Designing a nanobody against a TetR/AcrR family regulator

A glutamate stood out on one helix of the target, a TetR/AcrR family transcriptional regulator from Rhodobacterales. The starting nanobody surrounded it with both hydrogen bonds and nonpolar side chains. All structures and binding effects described here were predicted by computer, not measured in a laboratory.

Target sequence: MKSVVPDPLSAEDADPRRAAILTAATEVFARYGFKRTSMEDIASAAGLSRTALYQYYRSKQDIFRSLVGWYFGQVVTRVETALEPGLPPERALAAAFAAKLGPEMRLLLDSPHGEELMDGGFDAASDLVAEGERRVATLLEQWLLNEAGAGRITLPDDDAAALAAMMVAALHGLKMTPGIGYDPLLASMGRLAALFGRGLRP

Starting nanobody: QVQLVESGGGMVQPGGSLRLSCAASGFTFRDYWFSWVRRAPGKGPEWVSTIFPSGKLKNYADSVKGRFTISRDNAKNTLYLQMNSLKPEDTALYYCAAGLLFSSPRHWGQGTQVTVSS

Numbering ran sequentially along each chain, without an antibody scheme. The glutamate, target E27, met F52, S54 and L57 of the binder's CDR2 loop. In CDR3, binder L101 and F102 lay against a patch that included target L67, W70 and Y71. Each step altered the best design so far, called the template.

In step 1, the predicted effect of R106K in CDR3 was neutral. The binder's arginine had formed a salt bridge with target D13, whereas lysine found no lasting partner, so the bridge seemed dispensable. The template stayed unchanged.

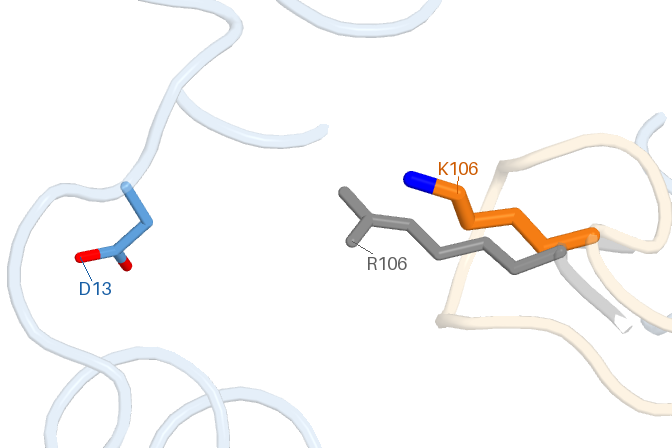
Binder R106K beside target D13, with the old side chain gray, the new one orange and the target blue. Each close-up shows one of several predicted models, with close polar atoms joined by dashes; the text counts only contacts that most of the models share.

With R106F in step 2, expected affinity decreased. The bridge to target D13 vanished again, and this time the binder shifted, rearranging its CDR2 contacts. Since lysine had been tolerated, the position may have preferred a flexible, charged side chain to an aromatic ring.

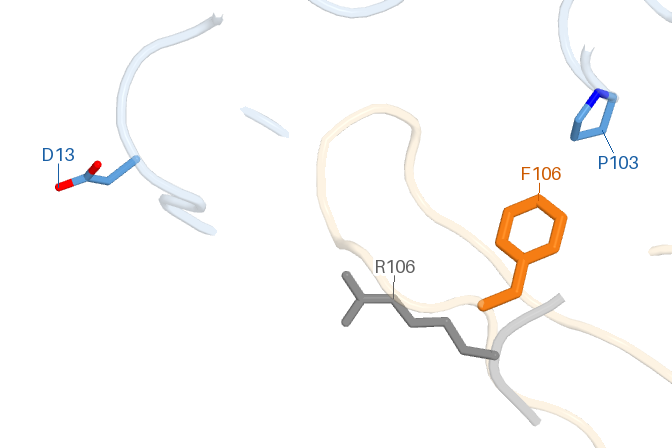
Binder R106F with target D13 and P103.

Relative to the template, P53R in step 3 was predicted to bind worse. This CDR2 proline had rested on target T23, and the variant could not be placed reliably. Proline's compact, rigid ring may have helped shape the loop.

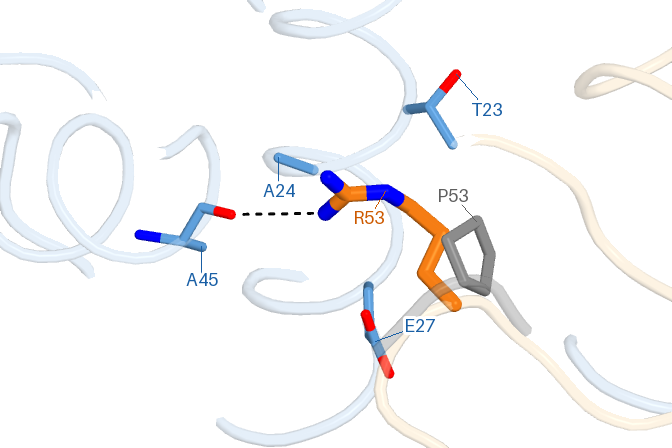
Binder P53R with target T23, A24, E27 and A45.

In step 4, the L101I substitution greatly helped modelled binding and gave a new template. Leucine had touched target T26, W70 and E104. Isoleucine kept W70, reached target L22 and L67, and made a backbone hydrogen bond to target T23. Binder F52 gained target T23 and T26 but lost L108, while binder F102 lost its bond to target R78. Branching closer to the backbone apparently seated the loop better in this hydrophobic patch.

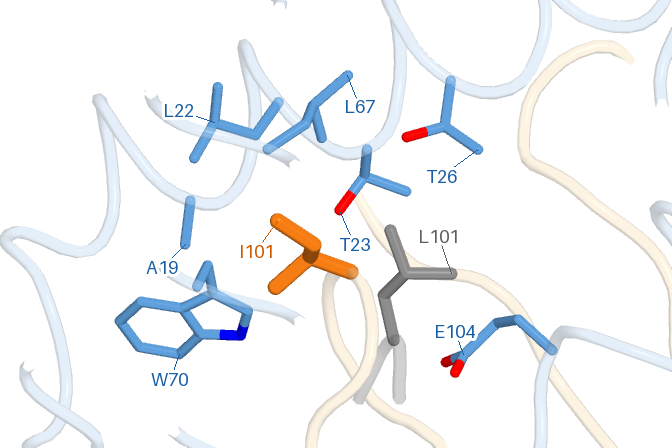
Binder L101I with target L22, T23, T26, L67, W70 and E104.

In step 5, the computed effect of D31T in CDR1 was a reduction in binding. Both side chains touched target A20, but binder F52 lost target T23 and T26. That loss, or the missing negative charge, may have been responsible.

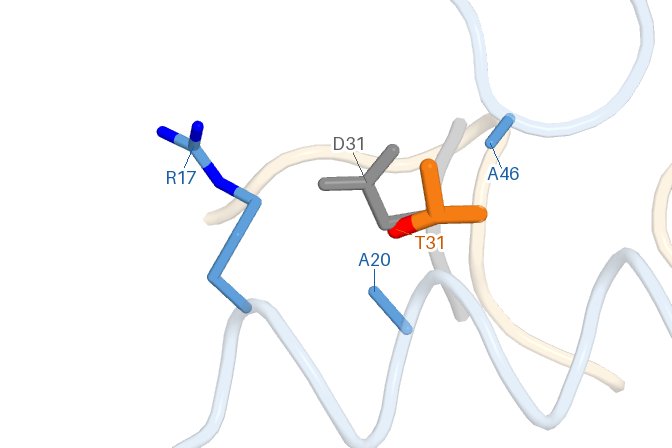
Binder D31T with target R17, A20 and A46.

With D31L in step 6, predicted affinity fell. Leucine reached target A46 as well as A20, yet binder F52 lost the same contacts as before. Extra nonpolar surface seemed a poor exchange for aspartate.

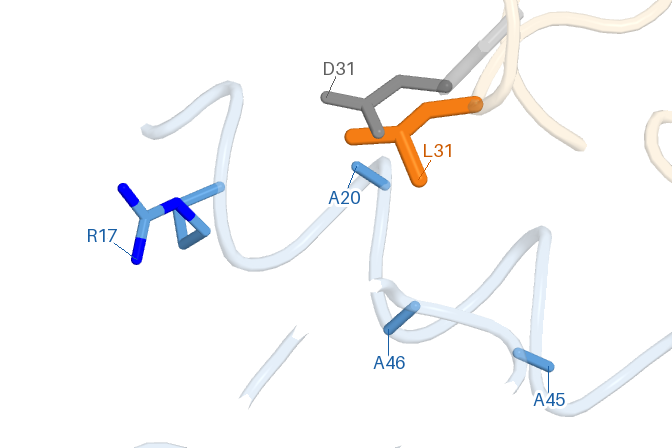
Binder D31L with target R17, A20, A45 and A46.

Compared with the template, S54N in step 7 was expected to bind far worse. Serine had hydrogen-bonded to target E27 through both backbone and side chain. Asparagine kept the backbone bond, but its side chain turned to the backbone of target A45, and binder L57 lost target R31. New bonds from the neighboring CDR2 backbone to E27 did not compensate, suggesting that the small hydroxyl suited this carboxylate particularly well.

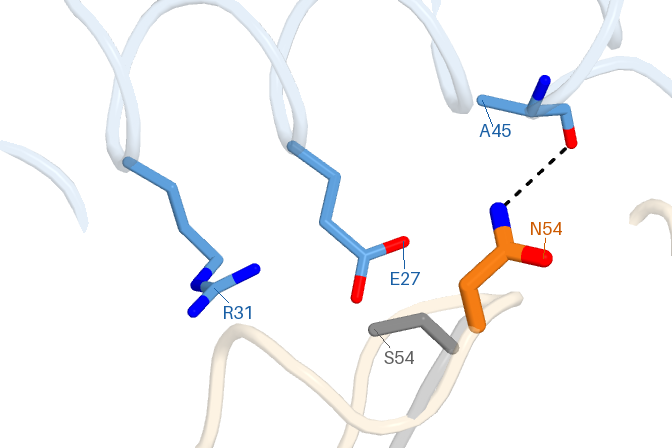
Binder S54N with target E27, R31 and A45.

In step 8, the F52I substitution badly hurt predicted binding. The ring had spanned target T23, T26, E27 and L107, and without it no dependable complex emerged. Isoleucine, though hydrophobic, was perhaps too small to cover that surface.

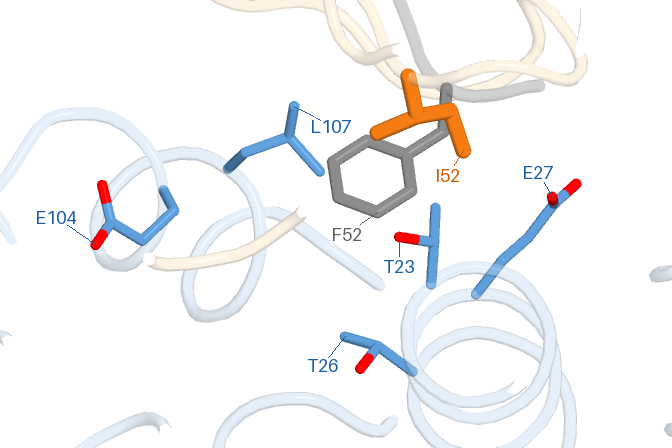
Binder F52I with target T23, T26, E27 and L107.

In step 9, the modelled effect of F102N was a large reduction in binding. In the template, phenylalanine lay against target W70, Y71 and E104. Asparagine touched target A19 and W70, with a backbone hydrogen bond to the latter. A polar amide may have been costly among these nonpolar neighbors.

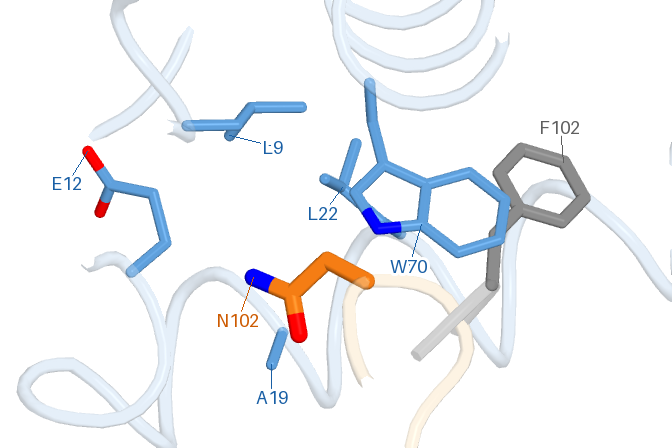
Binder F102N with target A19, L22 and W70, the old binder laid onto the new pose.

With F52R in step 10, expected affinity dropped sharply. The ring that covered target T23, T26, E27 and L107 was again removed, and the binder's placement again became uncertain. Together with isoleucine, arginine suggested a need for a broad aromatic face.

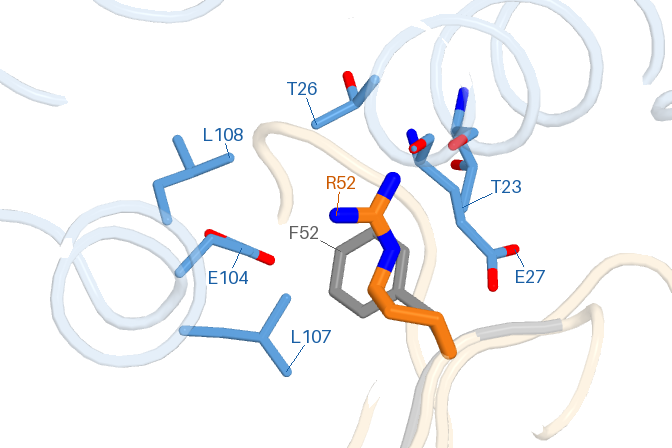
Binder F52R laid onto the earlier design's pose, with target T23, T26, E27 and L107.

Relative to the template, D31R in step 11 was predicted to bind worse. The binder's new arginine still touched target A20 but brought a positive charge near target R17. Every replacement tried here had removed an acid, so a favorable attraction between aspartate and R17 was a plausible common explanation.

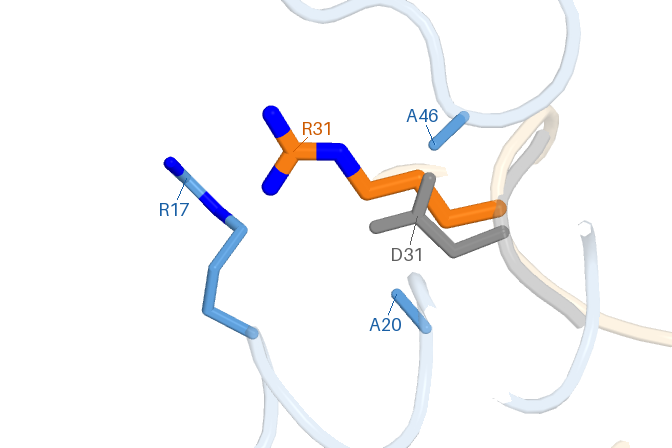
Binder D31R with target R17, A20 and A46.

In step 12, the F102G substitution helped computed binding and joined L101I in the template. The ring's contacts with target W70, Y71 and E104 disappeared. Instead, glycine bonded backbone to backbone with target A14, and the backbone of binder S104 bonded to target D13. Unlike asparagine, glycine may have offered the room and flexibility for CDR3 to meet this target loop.

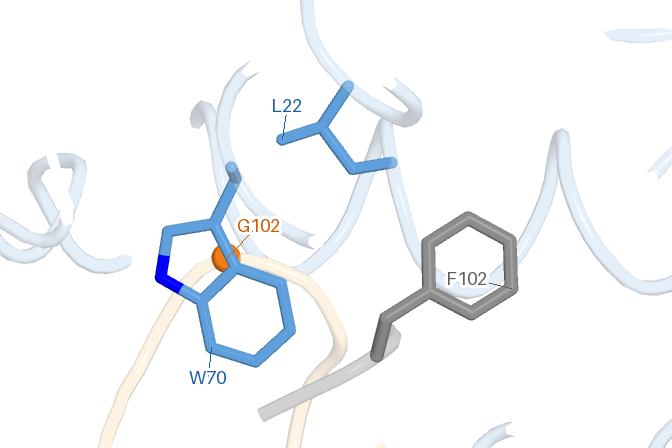
Binder F102G with target L22 and W70, the old binder laid onto the new pose.

In step 13, the predicted effect of L57I was a steep loss of binding. Leucine had leaned on target E27 and R31, and the variant yielded no trustworthy arrangement. The early branching that suited binder position 101 may have crowded CDR2, though no contacts were available to confirm this.

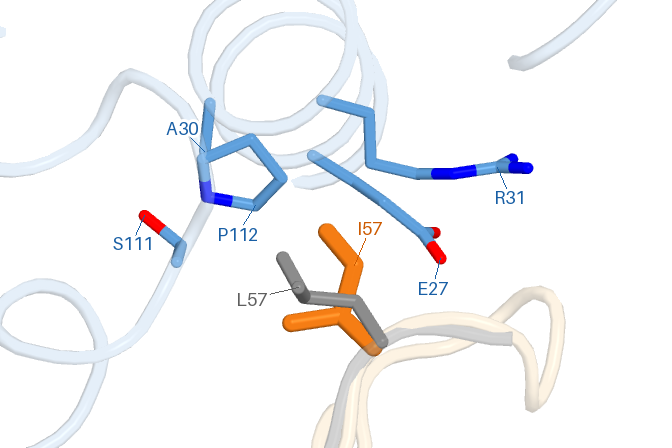
Binder L57I laid onto the earlier design's pose, with target E27, A30 and R31.

With K56V in step 14, expected affinity stayed about the same, and the template kept its CDR2 lysine. Valine preserved the contact with target R31 while removing a like charge beside it, so that repulsion probably cost little.

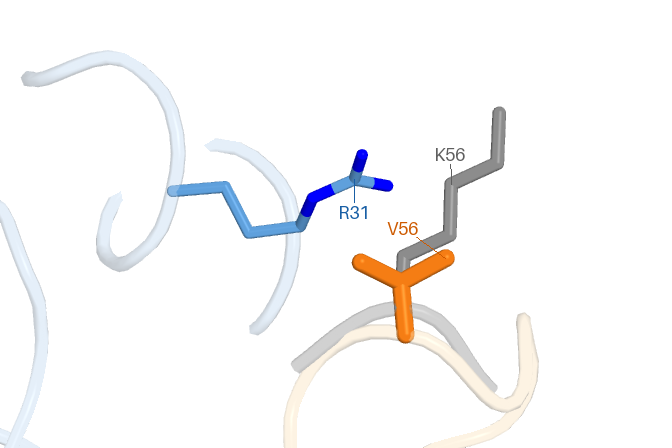
Binder K56V with target R31.

Compared with the template, S104P in step 15 was modelled to bind worse. Proline touched target D13 but lost serine's backbone hydrogen bond to it. Its missing amide hydrogen or its rigidity could have disturbed the pairing of the loops.

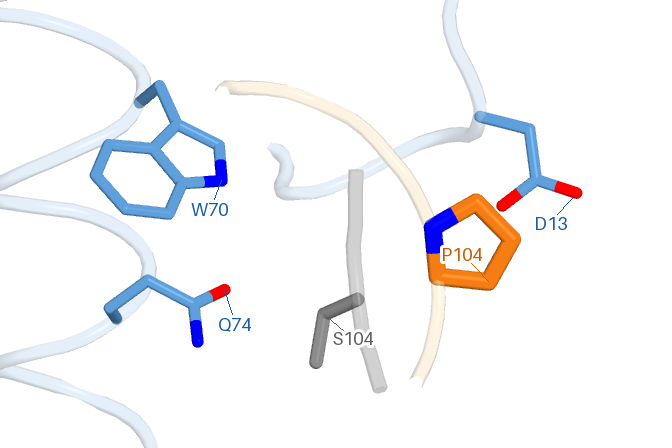
Binder S104P with target D13, W70 and Q74.

In step 16, the S104L substitution hurt predicted binding. Leucine retained the backbone bond to target D13 and added contact with target W70 and Q74, so the contacts did not explain the decline. Both replacements were consistent with a preference for a small, polar residue.

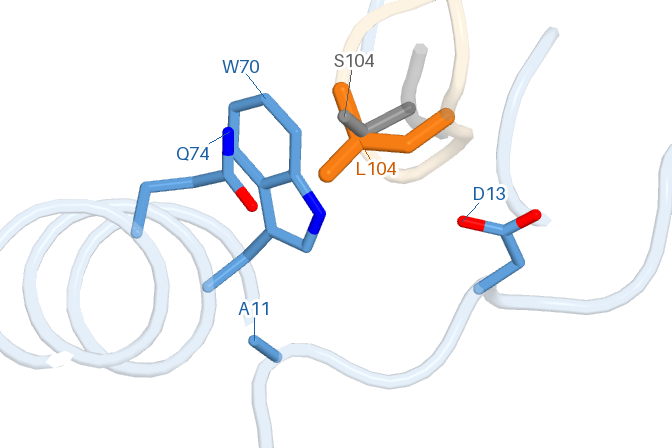
Binder S104L with target A11, D13, W70 and Q74.

The best design overall carried L101I and F102G. Its interface was modelled with confidence, and it was predicted to bind far better than the starting nanobody.

Final sequence: QVQLVESGGGMVQPGGSLRLSCAASGFTFRDYWFSWVRRAPGKGPEWVSTIFPSGKLKNYADSVKGRFTISRDNAKNTLYLQMNSLKPEDTALYYCAAGLIGSSPRHWGQGTQVTVSS

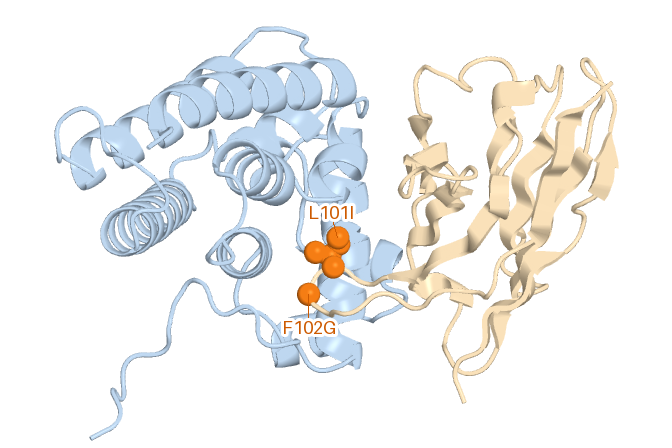
The final complex, with the target pale blue, the binder pale orange and the substitutions L101I and F102G as orange spheres.

The predictions favored a binder that held the target helix around T23 and E27 with a precisely shaped CDR2: an aromatic ring at 52, proline at 53, a small hydroxyl at 54 and leucine at 57. In CDR3, they favored isoleucine at 101 against target L22, L67 and W70, with glycine at 102 and serine at 104 offering backbone bonds to target A14 and D13. Aspartate was preferred at binder position 31, near target R17, while binder position 56 tolerated valine and 106 tolerated lysine.

The changes to avoid in the binder, according to these predictions, were losing the acid at 31, reshaping the key CDR2 side chains even conservatively, and placing asparagine at 102, proline or leucine at 104, or phenylalanine at 106. Side-chain fit and backbone hydrogen bonding appeared to matter more to this target than added bulk.